Student: The target is a SET domain-containing protein from Planctomycetia. Its site spans helices, strands and loops, mixing aromatic side chains with many acidic ones.

The target sequence is: MHYFRLKPSTIAGAGVGVFATTDIPRGTVLRELFAPDDVRRLTWAEFAALDVPSDVKENFVTRYETECFVPACFNRISVGWYLNDSEEPNLAHDANYDYYALRAIAAGEELLIRYDDL

The starting binder, a nanobody, is: QVQLVESGGGMVQPGGSLRLSCAASGFNIQYNAMHWVRRAPGKGPEWVSTIGFDEDSKYYADSVKGRFTISRDNAKNTLYLQMNSLKPEDTALYYCAKGGNRGWGNIGGLRYWGQGTQVTVSS

In silico complex, binder last:
């Protein structure tokens, strides 16, 4: 069981980041980043129609050309939605969208993904 | 491939106006958070404004509120910054920027930048 710490990101202006609490070996799968079924797929029309304040819903959206993905509930947001973007990520996802460590990650290190790979 | 090209900069008197444009290609500006950032001589980058998905999702640094207006034309895939009541302090190289495809793009980690357009406000 892995636990994560939310605190100010090491990236200026990125707000909250997700941090390792223990050393994480390369290849470790971090399933605890997202609750089961915590991702909704929406059309852009459905996103526009969401009765959620714009600053809340736009903070937690993953954008594609004809669709987007959001938390299933904007008031119960999995830790993984706070993962920040980097061109030098230390996590990636597999074909099942399970996140895994690309390298050994030290305790206290910020967990980072590359958003354009999602 | 994401590309951003700024234009519309120039020299203007204090109190004057300019409209900056940012032509975007390789992605749909409509579905992305877009930003204006400026760099004054000898200073680091300063966030200016952000526009999100909804029409009322427009945000401004305190230093420009009430003077600058961010907008976009989705049909032309172009971002704009209308700058009114310009001050010498607004002199800077202005960039449009895009983060990755999630959230606001983590403003401190903006990845895609244009080459910038120079704005000079002098008497």
């Amino acid at each position: 069981m892995h636990y994560f710490r939310l605190k100010p990101s090491t990236i200026a202006g990125a707000g909250v980041g997700v941090f390792a609490t223990t050393d994480i070996p390369r290849g470790t799968v971090l399933r605890e980043l997202f609750a089961p079924d915590d991702v909704r797929r929406l059309t852009w029309a459905e996103f526009a129609a969401l009765d959620v304040p714009s600053d809340v819903k736009e903070n937690f959206v993953t954008r594609y050309e004809t669709e987007c993905f959001v938390p299933a509930c904007f008031n119960r947001i999995s830790v993984g939605w706070y993962l920040n973007d980097s061109e030098e990520p230390n996590l990636a996802h597999d074909a099942n969208y399970d996140y895994y460590a690309l390298r050994a990650i030290a305790a206290g290190e910020e967990l980072l993904i590359r958003y354009d790979d999602l | 491939q994401v590309q951003l090209v700024e234009s519309g900069g120039g020299m203007v008197q204090p109190g004057g106006s300019l409209r900056l444009s940012c032509a975007a290609s390789g992605f749909n500006i409509q579905y992305n958070a877009m930003h204006w950032v400026r760099r004054a001589p000898g200073k680091g980058p300063e966030w200016v404004s952000t526009i999100g998905f909804d029409e009322d999702s427009k945000y401004y640094a305190d230093s420009v509120k009430g003077r600058f207006t961010i907008s976009r034309d989705n049909a032309k895939n172009t971002l704009y910054l209308q700058m009114n009541s310009l001050k010498p302090e607004d002199t800077a190289l202005y960039y449009c920027a895009k983060g990755g495809n999630r959230g606001w793009g983590n403003i401190g980690g903006l990845r895609y930048w244009g080459q910038g357009t120079q704005v000079t406000v002098s008497s």

Tutor: All the structures and outcomes here come from prediction rather than measurement, so real binding may differ. Numbering runs sequentially along each chain, not by an antibody scheme.

Student: What does Asn28Thr + Arg111Tyr do to the binder?

Tutor: Asn28, in CDR1, has no lasting partner, while Arg111, in CDR3, forms salt bridges with target Asp85 and Glu87 near the like-charged Arg114. The variant comes out ahead in the prediction and becomes the working design. Thr28 hydrogen-bonds to target Glu65. Tyr111 hydrogen-bonds to target Asp85 and lies against Glu87, Arg114 and Asp116. Either swap could be responsible.

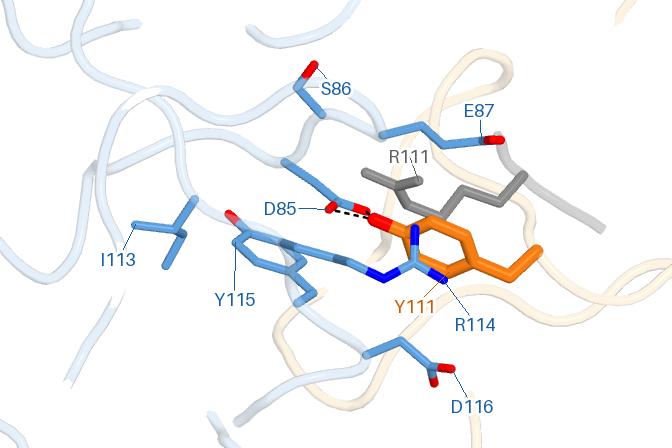
Arg111Tyr near target Asp85, Glu87 and Arg114, with the old side chain gray, the new one orange and target residues blue. Throughout, dashed lines are the polar contacts of just the one model drawn; some don't hold up in repeat predictions, and the text doesn't count them.

Student: What about Trp104Lys + Tyr111Arg?

Tutor: Trp104, in CDR3, rests on target Glu58 and Asn59, and Tyr111 covers the patch around Asp85. The pair is predicted to be strongly deleterious, with no reliable placement of the binder. Since the starting design accommodates Arg111, losing the broad tryptophan ring is the likelier cause.

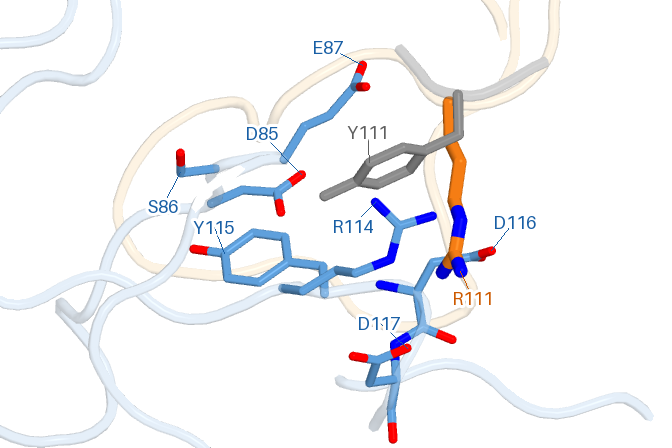
Tyr111Arg, overlaid on the earlier pose, with target Asp85, Glu87 and Asp116.

Student: And Arg102Lys + Tyr112Arg?

Tutor: In CDR3, Arg102 hydrogen-bonds to target Thr62 and lies against Trp81, Tyr115 and Leu118, while Tyr112 hydrogen-bonds to target Asp116. This comes out far behind in the prediction. No dependable complex emerges. Lysine may lack arginine's reach, or the tyrosine ring may be missed.

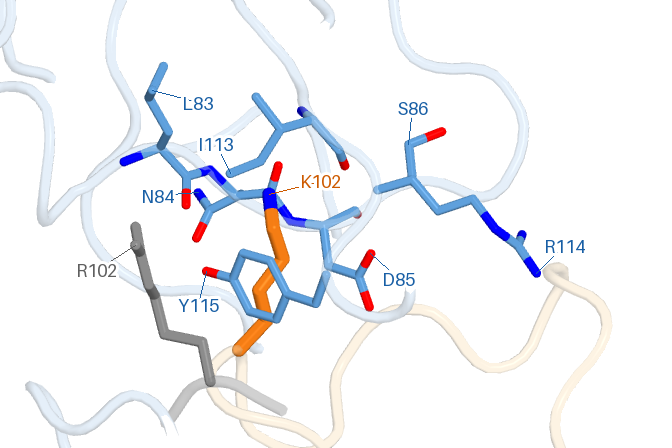
Arg102Lys, overlaid on the earlier pose, with target Leu83, Asp85 and Tyr115.

Student: How does Asp54Glu + Arg102Met fare?

Tutor: Binder Asp54, in CDR2, pairs with target Lys57 and hydrogen-bonds to Ser54 and Glu58, and Arg102 bonds to target Thr62. The prediction puts this far behind. Glu54 keeps the aspartate's contacts, while Met102 keeps the packing but loses the Thr62 bond. Thr28 also lets go of target Glu65. Those losses may matter, though the longer acid could contribute.

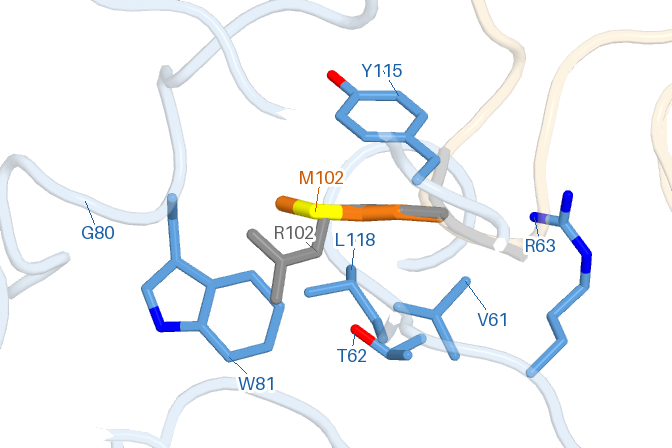
Arg102Met among target Thr62, Trp81, Tyr115 and Leu118.

Student: What happens with Tyr31Val + Asn32Tyr?

Tutor: In CDR1, Tyr31 leans on target Trp44 and bonds to Arg63 through its backbone, while Asn32 only grazes that arginine. The pair is predicted to be beneficial and is carried forward. Val31 keeps both contacts and adds target Glu65, and Tyr32 lies against target Arg63 and hydrogen-bonds to Glu65. A ring with a polar tip plausibly suits those neighbours, but neither swap is tested alone.

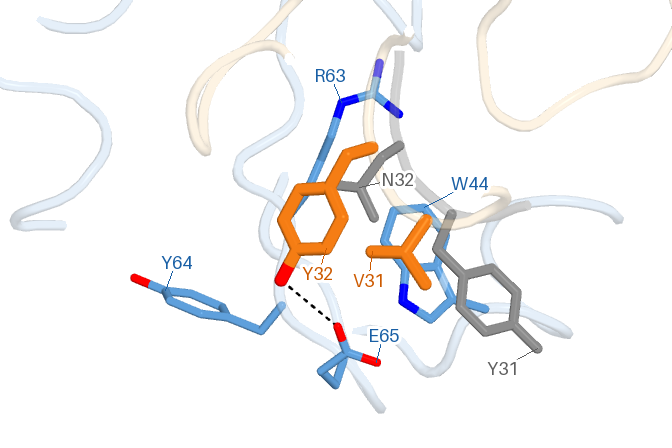
Tyr31Val + Asn32Tyr beside target Trp44, Arg63 and Glu65.

Student: What of Ser57Thr + Lys98Glu?

Tutor: Binder Ser57, in CDR2, hydrogen-bonds to target Glu58, and Lys98, in CDR3, brushes target Asp116. The variant falls far behind in the prediction, without a trustworthy pose. Another acid near Asp116 may be repelled, or threonine's methyl group may crowd its surroundings.

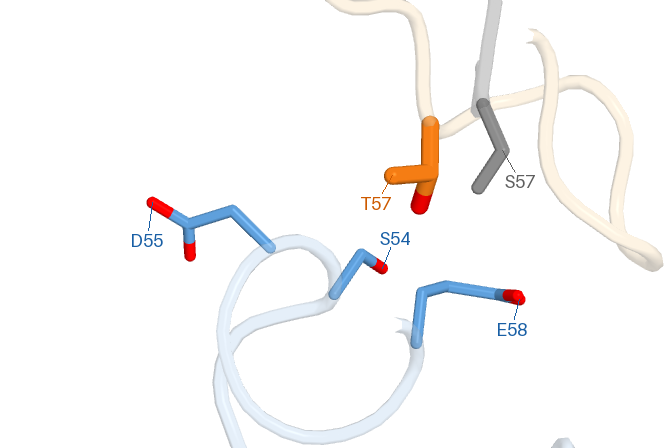
Ser57Thr with target Ser54, Asp55 and Glu58.

Student: And Val31Tyr + Gly99Arg?

Tutor: Val31 touches target Trp44, Arg63 and Glu65, while Gly99, in CDR3, hardly reaches target Asp116. The predicted effect is strongly deleterious, and the binder's position becomes uncertain. Tyr31 fits in earlier designs, so I suspect there is too little room for arginine at 99.

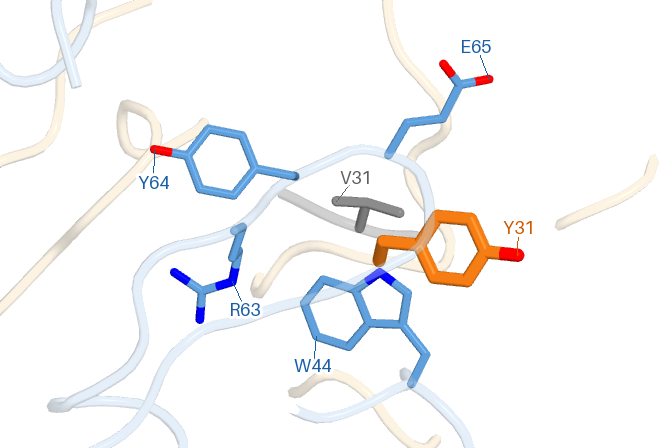
Val31Tyr with target Trp44, Arg63 and Glu65.

Student: How about Ile29Val + Tyr111Arg?

Tutor: Ile29, in CDR1, has no persistent target contact, and Tyr111 now rests on target Glu87, Arg114 and Asp116 without its Asp85 bond. This comes out ahead in the prediction, so both swaps enter the working design. Val29 also lacks a steady partner, while Arg111 forms salt bridges with target Asp85, Glu87 and Asp116. Charge pairing may explain the gain, but the opposite swap at 111 also belongs to a favorable pair, and Val29 could act indirectly.

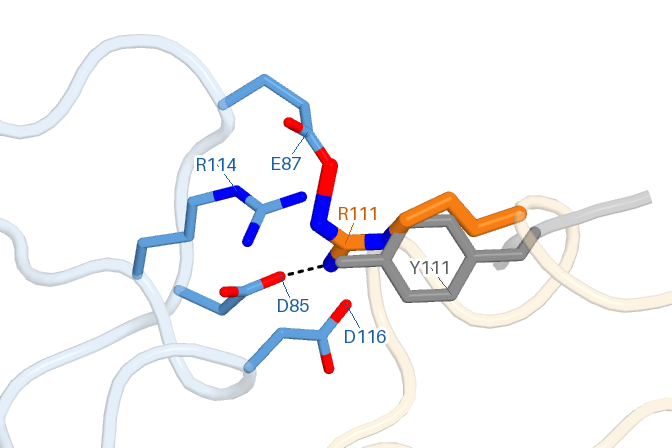
Tyr111Arg among target Asp85, Glu87, Arg114 and Asp116.

Student: What does Phe53Lys + Ile107Met do?

Tutor: Phe53, in CDR2, nestles against target Trp44 and Phe47, and Ile107, in CDR3, meets target Ile11. The pair is predicted to be highly deleterious. There is no credible pose to inspect, but placing a charge against that aromatic patch is probably costly.

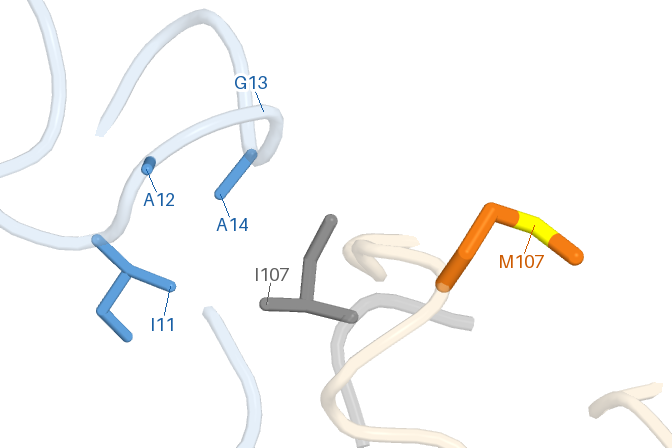
Ile107Met, overlaid on the earlier pose, with target Ile11 through Ala14.

Student: And Arg102Leu + Gly103Gln?

Tutor: Arg102 holds target Thr62 and the patch around Trp81, while the backbone of Gly103 hydrogen-bonds to target Val61 and Arg63. The variant comes out behind in the prediction. Leu102 touches target Thr62, Tyr115 and Leu118 but makes no hydrogen bond, and Gln103 loses both backbone bonds. A side chain at 103 may keep the loop from lying close.

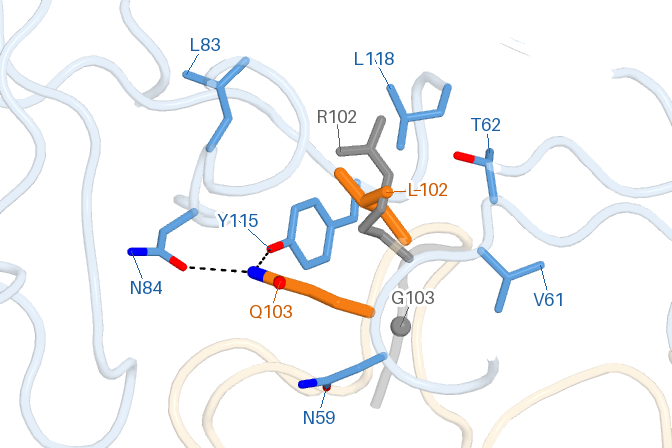
Arg102Leu + Gly103Gln near target Val61, Thr62 and Tyr115.

Student: Where does Val31Tyr + Phe53Leu land?

Tutor: Both old residues touch target Trp44, with Val31 also on Glu65 and Phe53 on Phe47. It lands far behind in the prediction. Leu53 still reaches both target rings, but Tyr31 leaves target Glu65, which also loses bonds from binder Tyr32 and the Thr28 backbone. A disturbed CDR1, the missing ring at 53, or both could account for it.

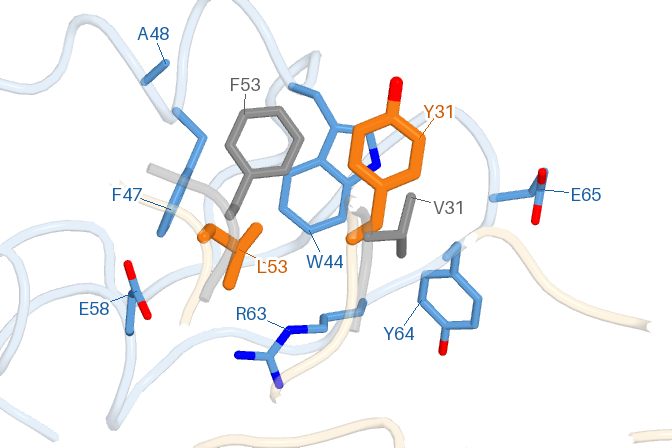
Val31Tyr + Phe53Leu with target Trp44, Phe47 and Glu65.

Student: What about Phe27His + Arg102Met?

Tutor: Phe27, in CDR1, skims target Glu65, and Arg102 has its Thr62 bond and surrounding packing. This is predicted to be deleterious. His27 remains marginal, and Met102 keeps target Tyr115 and Leu118 but loses Thr62 and Trp81. Tyr32's bond to target Glu65 also goes. Hydrophobic bulk alone seems an incomplete substitute for arginine.

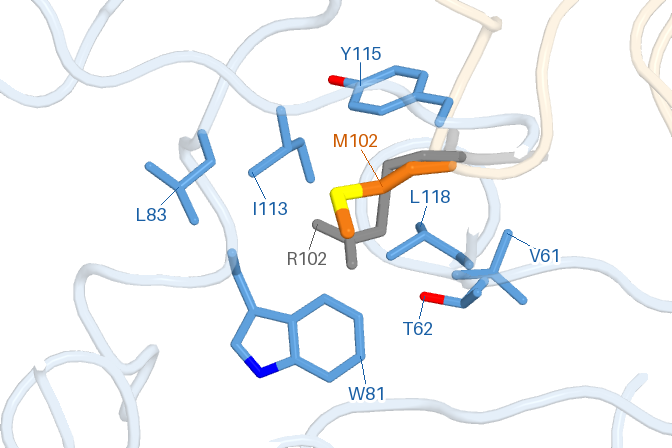
Arg102Met with target Thr62, Trp81, Tyr115 and Leu118.

Student: And Asp54Leu + Gly103Ile?

Tutor: Asp54 supplies the salt bridge to target Lys57, and Gly103 the backbone bonds to target Val61 and Arg63. The prediction leaves this far behind, with no settled binding arrangement. Leucine cannot pair with a charge, and branched isoleucine may obstruct the backbone's approach.

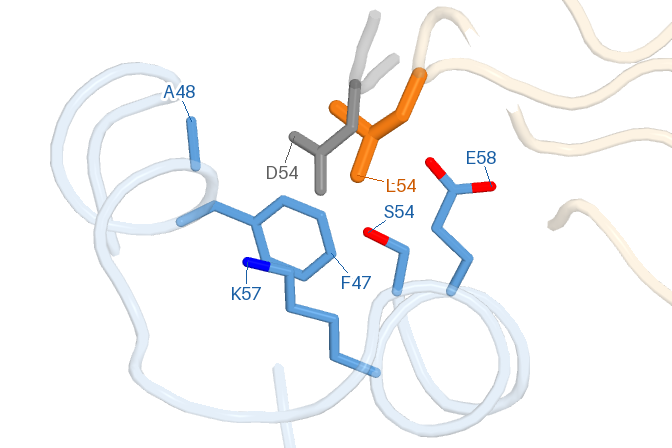
Asp54Leu near target Ser54, Lys57 and Glu58.

Student: How does Thr28Val + Asp56Glu compare?

Tutor: Thr28 bonds to target Glu65 through both side chain and backbone, and Asp56, in CDR2, bonds to target Ser54. The pair comes out behind in the prediction. Glu56 keeps its bond, but Val28 merely rests on target Glu65, and Tyr32 loses its bond there. Valine has nearly threonine's shape, which points to the missing hydroxyl.

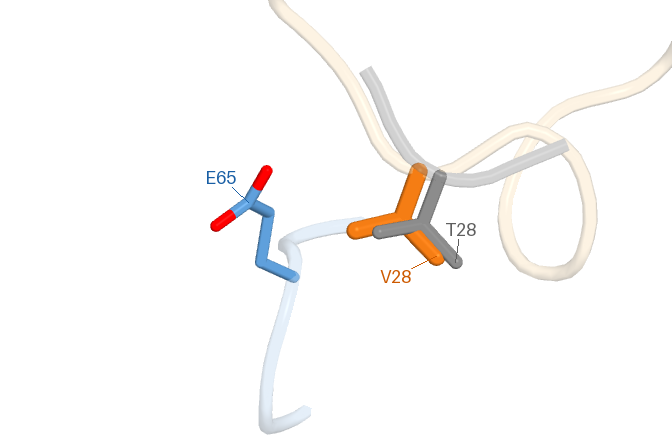
Thr28Val beside target Glu65.

Student: What happens with Ala33Ile + Asp56Ile?

Tutor: Ala33, in CDR1, is just within reach of target Arg63, and Asp56 has its bond to target Ser54. The predicted effect is deleterious. Each isoleucine packs against the same partner, but the Ser54 bond disappears, as does Tyr32's bond to target Glu65. The added packing apparently fails to repay those losses.

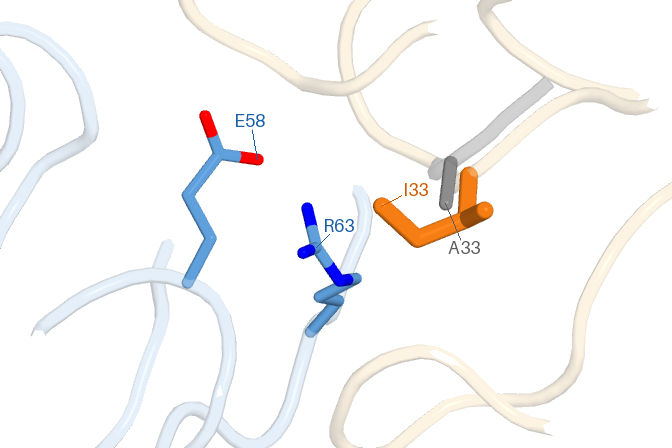
Ala33Ile with target Glu58 and Arg63.

Student: And Phe53Val + Asn101Trp?

Tutor: Phe53 sits on target Trp44 and Phe47, while Asn101, in CDR3, grips the backbone of target Arg63 with its own backbone and side chain. This comes out far behind in the prediction, and the binder cannot be placed reliably. Valine may be too short for the patch, and tryptophan too bulky to replace the small amide.

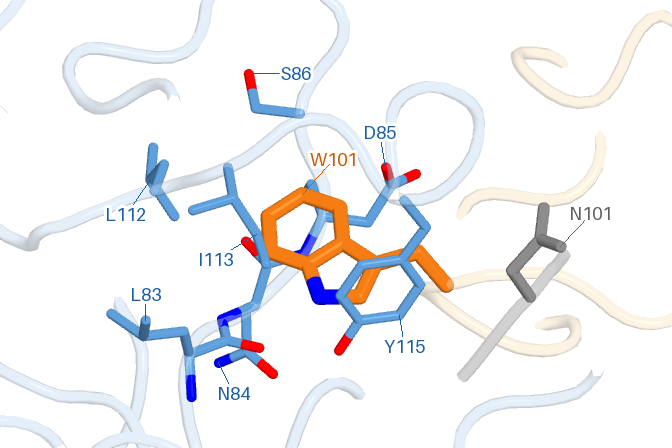
Asn101Trp, overlaid on the earlier pose, with target Leu83, Asp85 and Tyr115.

Student: What about Phe53Gln + Asn101His?

Tutor: The old residues make the same aromatic packing and backbone bonds. The variant is predicted to be strongly deleterious, again without a convincing pose. Glutamine is probably too polar for those rings, and histidine may miss asparagine's bonding geometry, but the effects cannot be separated.

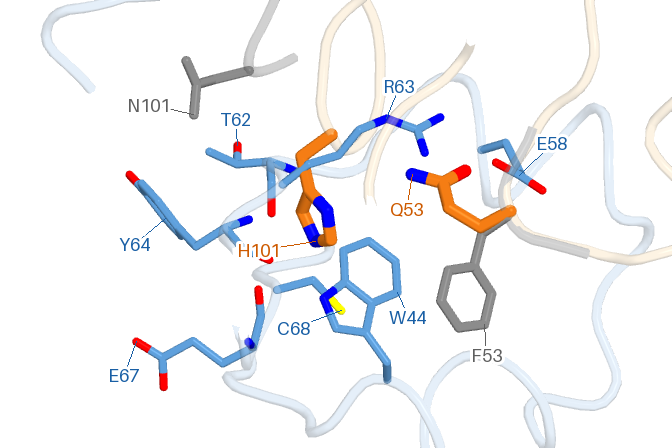
Phe53Gln + Asn101His, overlaid on the earlier pose, with target Trp44, Glu58 and Arg63.

Student: How does Thr28Asn + Gly105Lys fare?

Tutor: Thr28 hydrogen-bonds to target Glu65, and Gly105, in CDR3, lightly brushes target Tyr115. The prediction places it behind. Asn28 scarcely meets Glu65, Tyr32 loses its bond there, and Lys105 only grazes target Gly13 and Asn59. This fits a preference for threonine at 28, though replacing the glycine could also cost something.

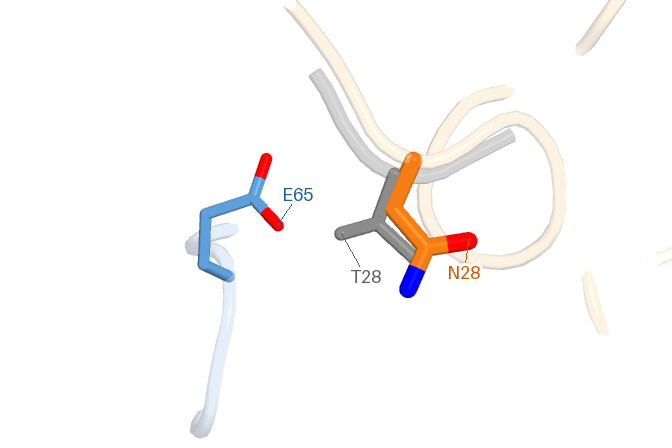
Thr28Asn beside target Glu65.

Student: Which design is best overall?

Tutor: The working design carrying Asn28Thr + Ile29Val + Tyr31Val + Asn32Tyr, with Arg111 back as it began. It comes out far ahead of the start in the prediction, and its modelled interface is moderately confident.

Its sequence is: QVQLVESGGGMVQPGGSLRLSCAASGFTVQVYAMHWVRRAPGKGPEWVSTIGFDEDSKYYADSVKGRFTISRDNAKNTLYLQMNSLKPEDTALYYCAKGGNRGWGNIGGLRYWGQGTQVTVSS

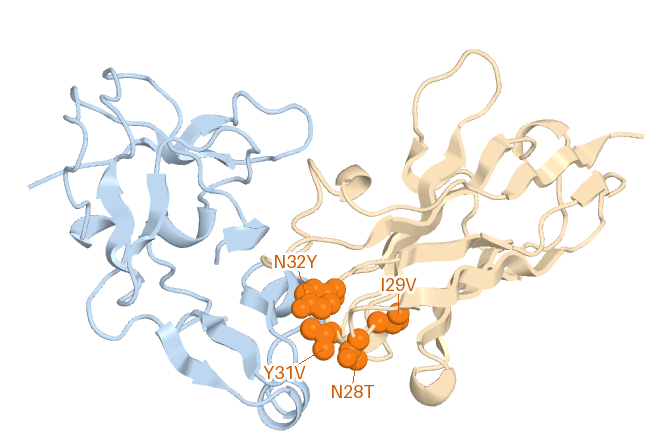
The whole final complex, with the target pale blue, the binder pale orange and side chains that differ from the start as orange spheres.

Student: So what does this target want from a binder?

Tutor: In CDR1, the predictions favor hydroxyl groups at 28 and 32 for target Glu65, with compact Val31 alongside and the Tyr32 ring against target Arg63. In CDR2, they favor aromatic Phe53 on target Trp44 and Phe47, an acid at 54 facing target Lys57, and hydrogen-bonding residues at 56 and 57.

In CDR3, they favor small Asn101 and Gly103 for bonding to the target's backbone, Arg102 for both packing and a hydrogen bond, and a broad ring at 104. Arg111 and Tyr112 meet the target's acidic patch, although tyrosine also serves at 111.

They disfavor small or polar replacements for Phe53, purely hydrophobic residues at 102, bulk at 99, 101 or 103, an acid at 98, and changes that loosen the bonds to target Glu65. Because the swaps all come in pairs, each preference for a single position remains an inference.